# A nanobody at the surface of a DUF4286 protein

The starting design was a nanobody of 116 residues, set against a DUF4286 family protein from Chloroflexota.

Target sequence: MAKYYYFAFSDCNDLDREEEYNDWYANTHIPDMLETPGMIRATRWESADSEDKTVRKYLALYEFETDDLEDFNQKVAVVGKSTMDRGRFSDLPIFDPGNVPRIYKQIMPAKEADTDKQKEWLERM

Starting nanobody: QVQLQESGGGLVQAGGSLRLSCVASGRISDNYYTVWFRQAPGKERKFVAAINVEGTGYAESVKGRFTISRDNAKNTVHLQMNSLKPEDTAVYYCHSVNFWGSSSYWGKGTQVTVSS

Folding the sequences together gives this model.
Amino acid sequence: MAKYYYFAFSDCNDLDREEEYNDWYANTHIPDMLETPGMIRATRWESADSEDKTVRKYLALYEFETDDLEDFNQKVAVVGKSTMDRGRFSDLPIFDPGNVPRIYKQIMPAKEADTDKQKEWLERM
Amino acid sequence: QVQLQESGGGLVQAGGSLRLSCVASGRISDNYYTVWFRQAPGKERKFVAAINVEGTGYAESVKGRFTISRDNAKNTVHLQMNSLKPEDTAVYYCHSVNFWGSSSYWGKGTQVTVSS
């Protein structure tokens, strides 16, 4: 089993409906995706950068495990069938077109911060 | 780079039929949905039908009347619309989006008008 992140960048195409977009993403789209076997967790993030950026405003970050990416993508498609049956699509997201790489394999274990060292720095500041 | 183009819209009497087509200018990966949305004047766009490699899905308002299908050899998705009603009058948009909801393409739309 290897652990992966999937990065899904987006904007909302209607500023008057941005609350609706974020609600759909958090309460419909992400929960549906999390039904996929091998999914671990997902979070949503808003860019902290200036509004003049050329990057997307929002990020959905998915964490999953699999020993076969092709098999995992097939499982995502099976879960997507249920989404189609229920009509749970939104017209609000703007996503990047094409084949931008979005899957990253974990190549090191999580390394924890040294909070004692951080405390020492704060006392010096 | 990939563009979608809808065709097959027009004016039709209530009870009639139309067949919409959505043609991609290049190959779209098998891990994309193709989704039809429609937008009536002064209304938000609404889901109509979707297809991927695993199957199809429909909005409740069109089940039994509309059929979505795929011709992979021609990079084309069709929407067969039967028993049309005046409330089906809208601009119909073709949209392709990957399974993750992270990459997509939009068509420019085709007008469908159903008269009583």

Residues are numbered sequentially along each chain, not by an antibody scheme. Every structure here was computed rather than measured, as was every verdict on whether binding rose, fell or held steady.

The binder's CDR3 lay against the target's strands and helices, with W100 among a cluster of aromatic and methionine side chains. CDR2 followed the helical stretch from target A77 to M84. Binder Y33, V35, F37, F47 and A50 gathered around F89 in a target loop, while framework E44 formed a salt bridge with target R17.

## Across the three CDRs

The first candidate combined N52Q in CDR2 with G101R in CDR3. N52 had rested on target M84, and G101 had only grazed target A8, Y25, H29 and F95. On this prediction, the pair would make binding weaker. No reliable pose emerged, and neither substitution could be blamed alone.

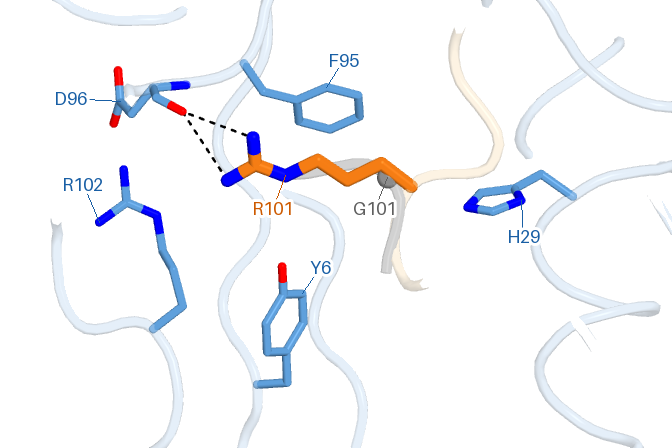
G101R near target Y6, H29, F95, D96 and R102, with the old side chain gray, the new one orange and target residues blue. These views use one predicted model apiece and draw its polar contacts as dashes; only those that persist from model to model count as bonds in the text.

Y33W enlarged a CDR1 aromatic that lay against target F89. As for its modelled effect, the binder ended up binding worse. Its placement became uncertain, perhaps because an indole was too bulky for a spot that accommodated tyrosine.

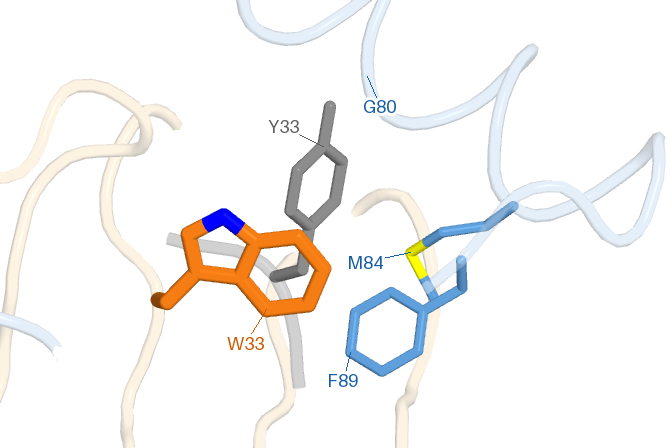
Y33W beside target G80, M84 and F89.

Next came Y32D with W100L. In CDR1, Y32 had brushed target G98. W100 had packed against target Y6, M33, M39, Y62, F64, F72 and V76, and hydrogen bonded to N73 and, through its backbone, H29. Upon these substitutions, the complex was predicted to form less readily. The pose was unresolved. Leucine probably could not fill the tryptophan's space, though the new aspartate may have contributed.

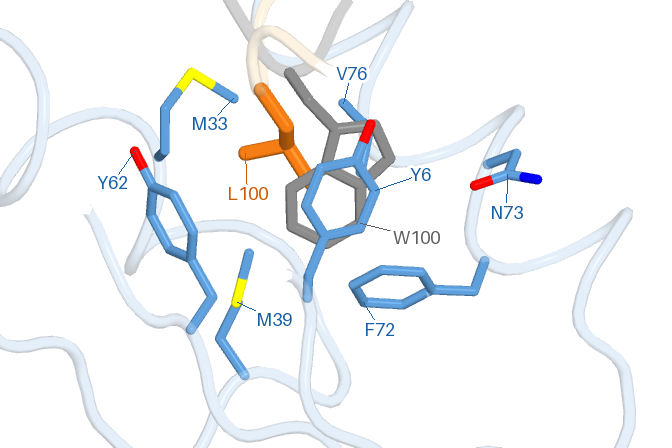
W100L among target Y6, M33, M39, Y62, F72, N73 and V76.

G55A added a methyl group in CDR2, where the glycine had made only glancing contact with target K81 and M84. With it, the binder was expected to bind less avidly. Even this small addition left no dependable pose.

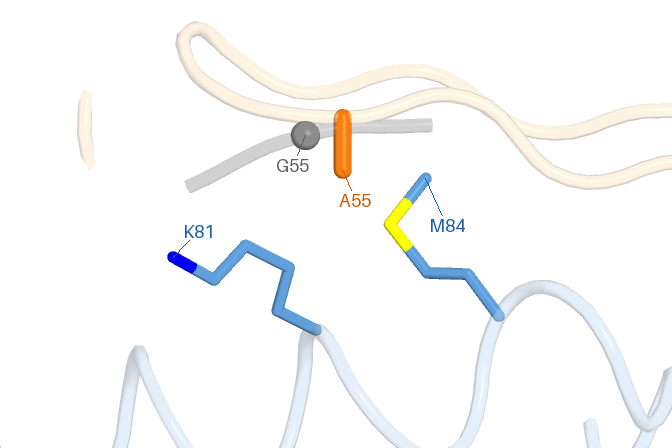
G55A near target K81 and M84.

G55Q put a longer, polar side chain at the same site beside target K81 and M84. When placed in the working design, it shifted predicted binding unfavorably. Again the binder could not be positioned with confidence. Two such different replacements suggest that the loop needs glycine's backbone freedom or lacks room for a side chain.

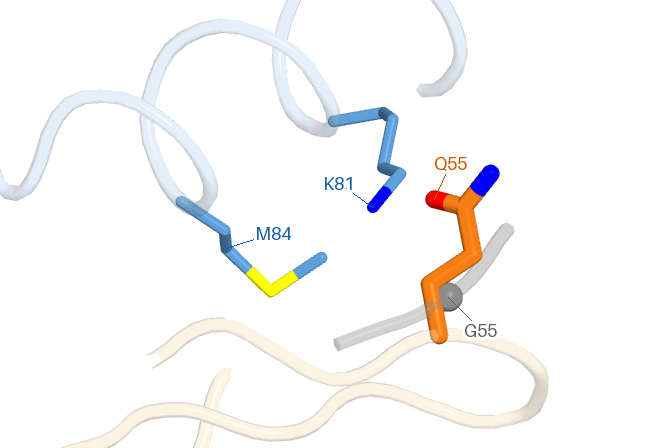
G55Q near target K81 and M84.

A50F introduced a ring where a CDR2 alanine had nestled against target M84 and F89. On this prediction, binding would be weaker. No trustworthy arrangement appeared. Phenylalanine suits such nonpolar neighbors chemically, so crowding is the likelier explanation.

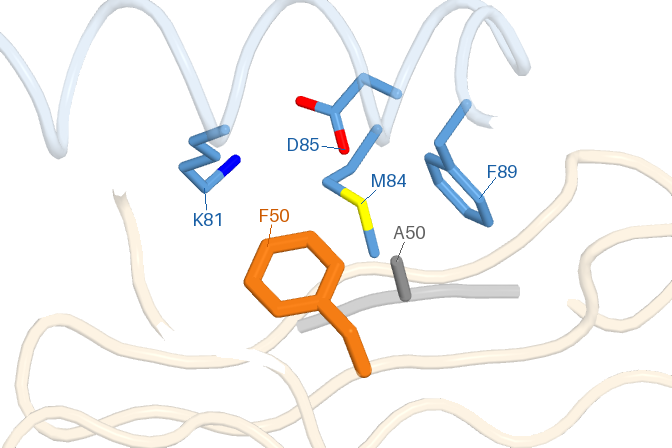
A50F with target K81, M84, D85 and F89.

## Around the middle of CDR3

F99Y added a hydroxyl to the ring lying on target V76 and A77, both in a helix. As for this substitution, the binder ended up binding better in the model, and it became the working design. Tyrosine kept both contacts, while binder S104 lost a backbone hydrogen bond with target D96 and binder Y105 left target P97. These contacts do not explain the gain.

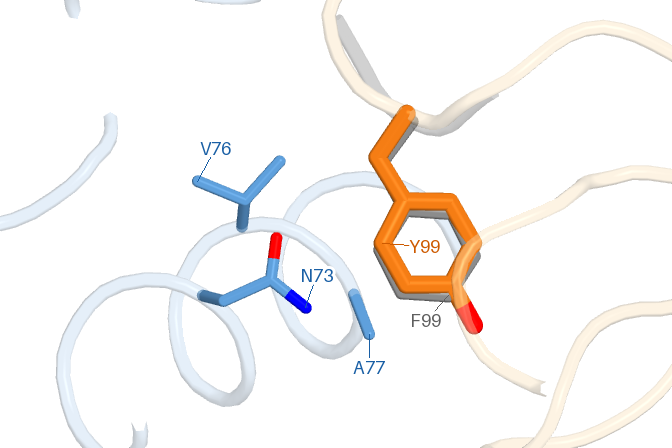
F99Y beside target N73, V76 and A77.

G101M arrived together with S103D. G101 had skimmed target A8, Y25 and F95, while S103 had hydrogen bonded to the backbone of target D96 and G98. Upon this double change, the complex was predicted to form more readily, and both substitutions were carried forward.

M101 now packed against target W24, H29 and F89. D103 gave up the serine's bonds and sat loosely near target F95 to G98 and R102, while binder V97 switched from target F95 to F89. A flexible methionine filling space among rings is a plausible source of the gain, but it was never tested alone.

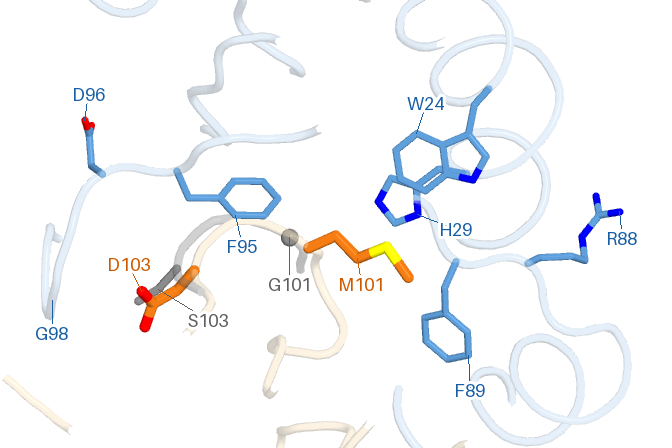
G101M and S103D with target W24, H29, R88, F89, F95, D96 and G98.

Y99F took the hydroxyl back off the ring contacting target V76 and A77. With it, the binder was expected to bind less avidly. Phenylalanine touched the same two residues, so tyrosine was preferred in both backgrounds, possibly because its polar tip better suits a partly exposed site.

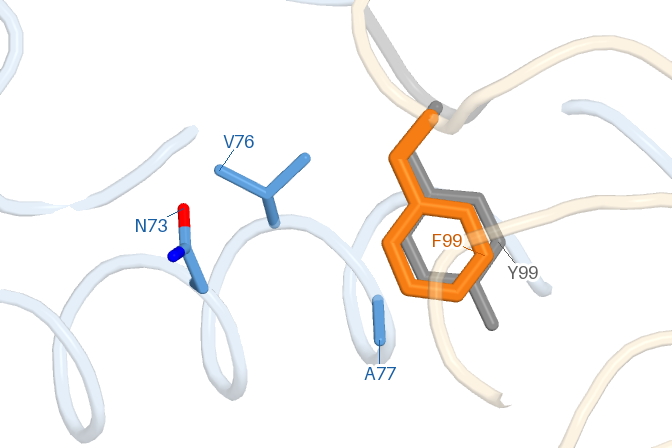
Y99F beside target N73, V76 and A77.

Another candidate paired I51Y with W100S. I51, in CDR2, had been at the fringe of target M84, and W100 still sat in its hydrophobic cluster. Placed in the working design, the pair shifted computed binding sharply for the worse. No credible pose remained. Serine would presumably leave the pocket largely empty, although the added tyrosine could also have interfered.

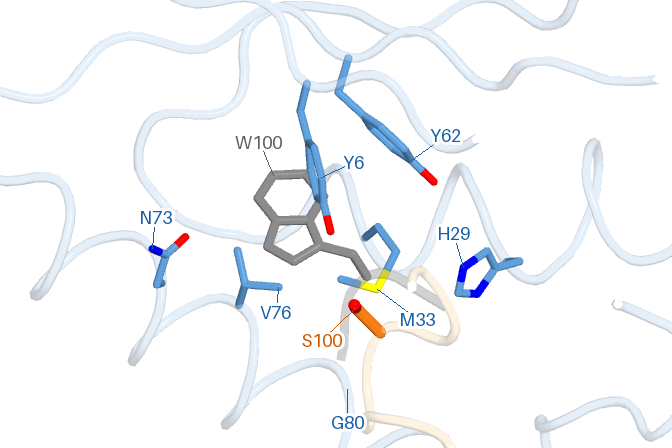
W100S with target Y6, H29, M33, Y62, N73, V76 and G80.

Y99R exchanged the ring on target V76 and A77 for a long, charged side chain. On this prediction, binding would be much weaker. Arginine held only A77, and binder E54 lost target V78. Binder W100 picked up V76 and binder Y33 bonded to the backbone of target G80, but this did not compensate. The small nonpolar patch seems to favor a flat ring.

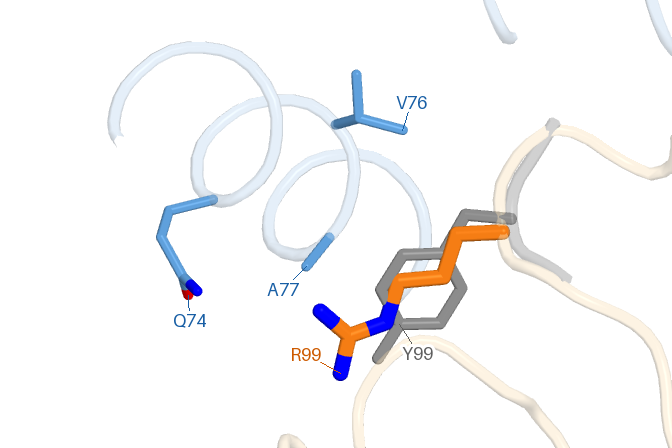
Y99R near target Q74, V76 and A77.

S102T added a methyl to a serine that packed on target Y6, A8 and R102, hydrogen bonding to Y6 and, through its backbone, to R102. As for the modelled result, the binder ended up binding far worse. Threonine retained the Y6 and A8 interactions but lost those with R102. Its branch may have pushed the loop away from a close fit.

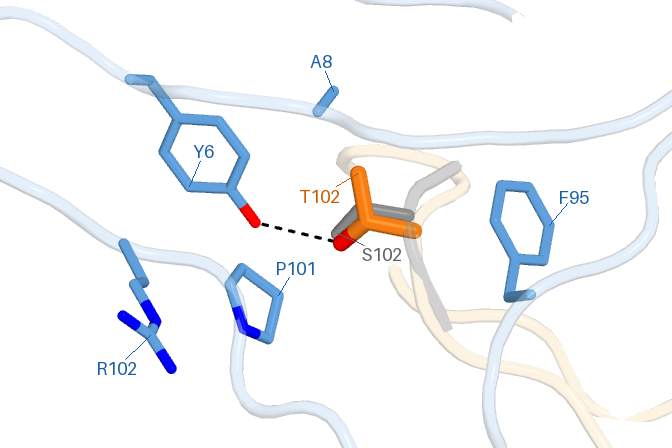
S102T with target Y6, A8, F95, P101 and R102.

D103L replaced the aspartate hovering near target F95 to G98 and R102 with a hydrophobic residue. Upon this substitution, the complex was predicted to form far less readily. Leucine packed on target D96, P97 and G98, and binder V97 returned from target F89 to F95. However, binder S102 lost its backbone bond to target R102. That bond had also vanished with S102T, hinting that it matters more than extra packing on this fairly polar loop.

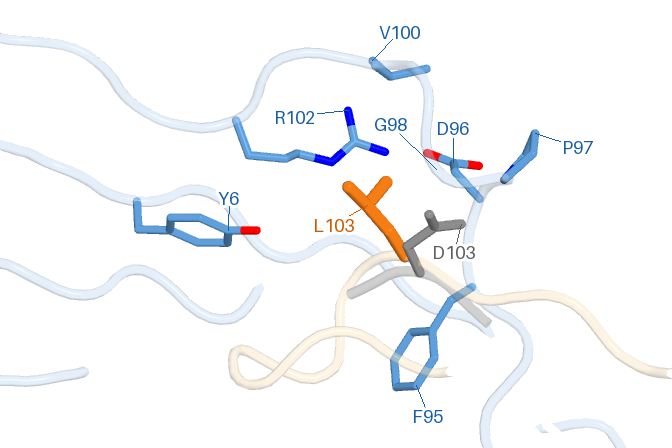
D103L with target Y6, F95, D96, P97, G98, V100 and R102.

T56Y was combined with W100V. In CDR2, T56 had made a backbone hydrogen bond to target K81, while W100 had filled the space by target Y6, M33, M39, Y62, F64 and F72. With both changes, the binder was expected to bind far less avidly. Its pose could not be settled. Every smaller replacement for W100 had fared poorly, consistent with a need for the large ring, though each came with a second substitution.

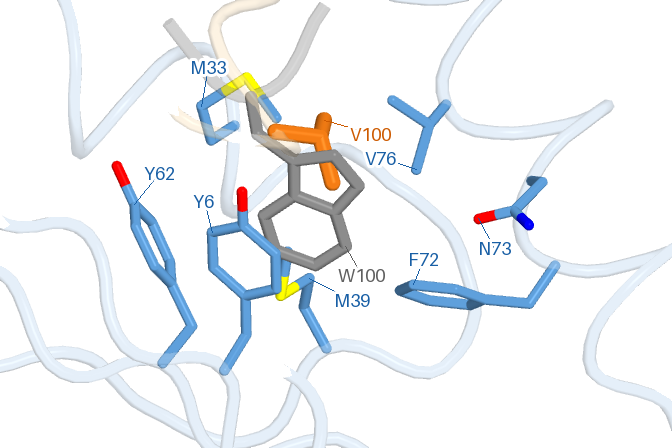
W100V among target Y6, M33, M39, Y62, F72, N73 and V76.

## The flanks of CDR3 and CDR2

S104G removed a CDR3 side chain that had leaned on target F95. When placed in the working design, it shifted predicted binding favorably and was kept. Glycine made only slight contact with F95, but binder V97 moved onto that ring, and both V97 and binder F37 left target F89. The added flexibility may have let CDR3 settle more comfortably.

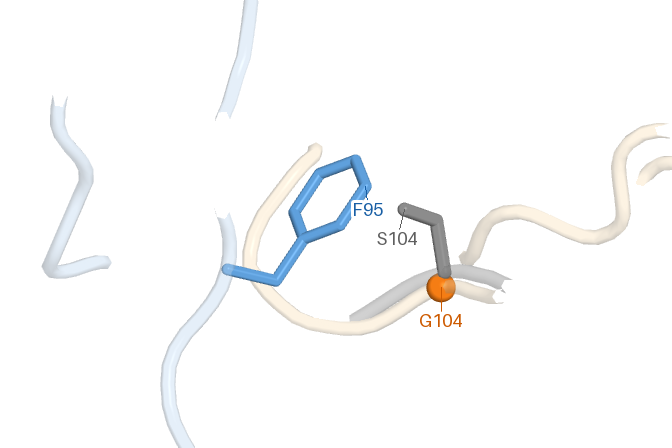
S104G beside target F95.

G57T gave a side chain to a CDR2 glycine that had just reached target M84 and D85. On this prediction, binding would be much weaker. Threonine packed on both residues and hydrogen bonded to D85 and the M84 backbone. Binder Y33 also gained a bond to target G80, and binder E54 met target K81. Yet binder Y33, F47 and N52 lost interactions with target T83, G87 and A77, respectively. The local gains probably came at the cost of displacing the surrounding surface.

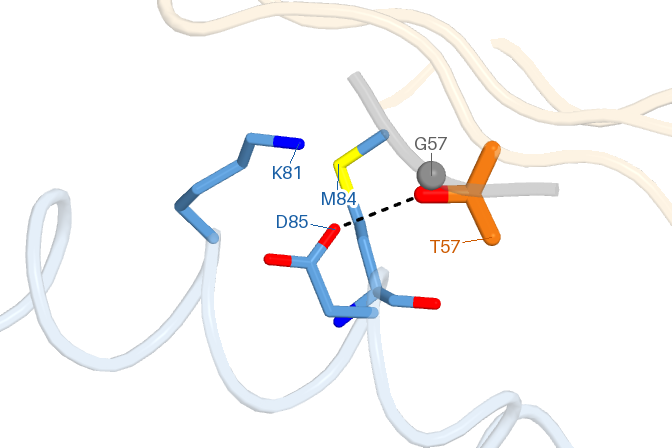
G57T with target K81, M84 and D85.

Y58G stripped the ring from a CDR2 residue on the margin of target M84 and D85. As for the computed outcome, the binder ended up binding about as well as before, and the working design kept its tyrosine. Glycine was similarly peripheral, suggesting that the ring contributed little.

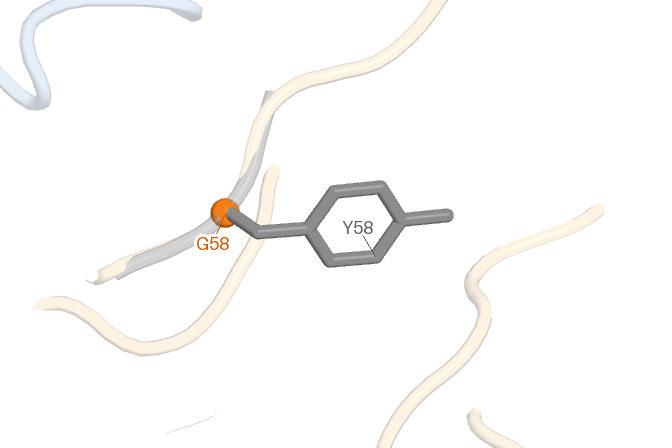
Y58G, with no target residue close enough to be drawn.

## The whole interface

The best design carried F99Y, G101M, S103D and S104G, all in CDR3. It was predicted to bind far better than the start, with a confidently modelled interface.

Final nanobody: QVQLQESGGGLVQAGGSLRLSCVASGRISDNYYTVWFRQAPGKERKFVAAINVEGTGYAESVKGRFTISRDNAKNTVHLQMNSLKPEDTAVYYCHSVNYWMSDGYWGKGTQVTVSS

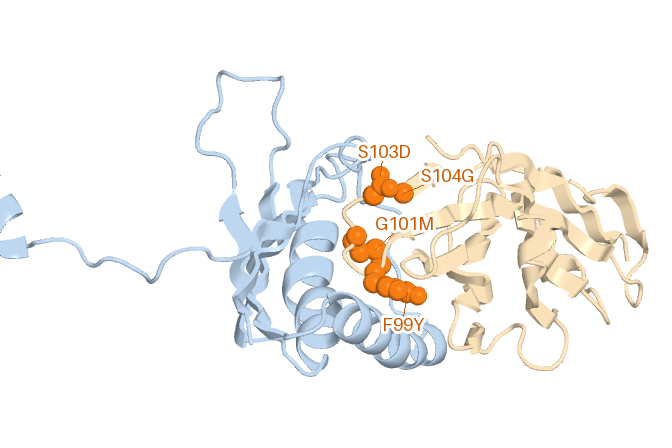
The final complex, with the target pale blue, the binder pale orange and the side chains that differ from the start shown as orange spheres.

The predictions favor an interface centered on the binder's CDR3. They point to tyrosine at 99 over target V76 and A77, tryptophan at 100 in the hydrophobic pocket, and an unbranched serine at 102 against target Y6 and R102. Methionine at 101 and aspartate at 103 were favored as a pair, and glycine was preferred at 104.

Around this core, the modelled binder covers target F89 with Y33, V35, F47 and A50, while its framework E44 and R45 form salt bridges with target R17 and D91. The predictions argue against extra bulk at binder positions 33 and 50, side chains at 55 and 57, arginine at 99 and leucine at 103. On this target, they favor preserving the fit of the loops over adding contacts that disturb it.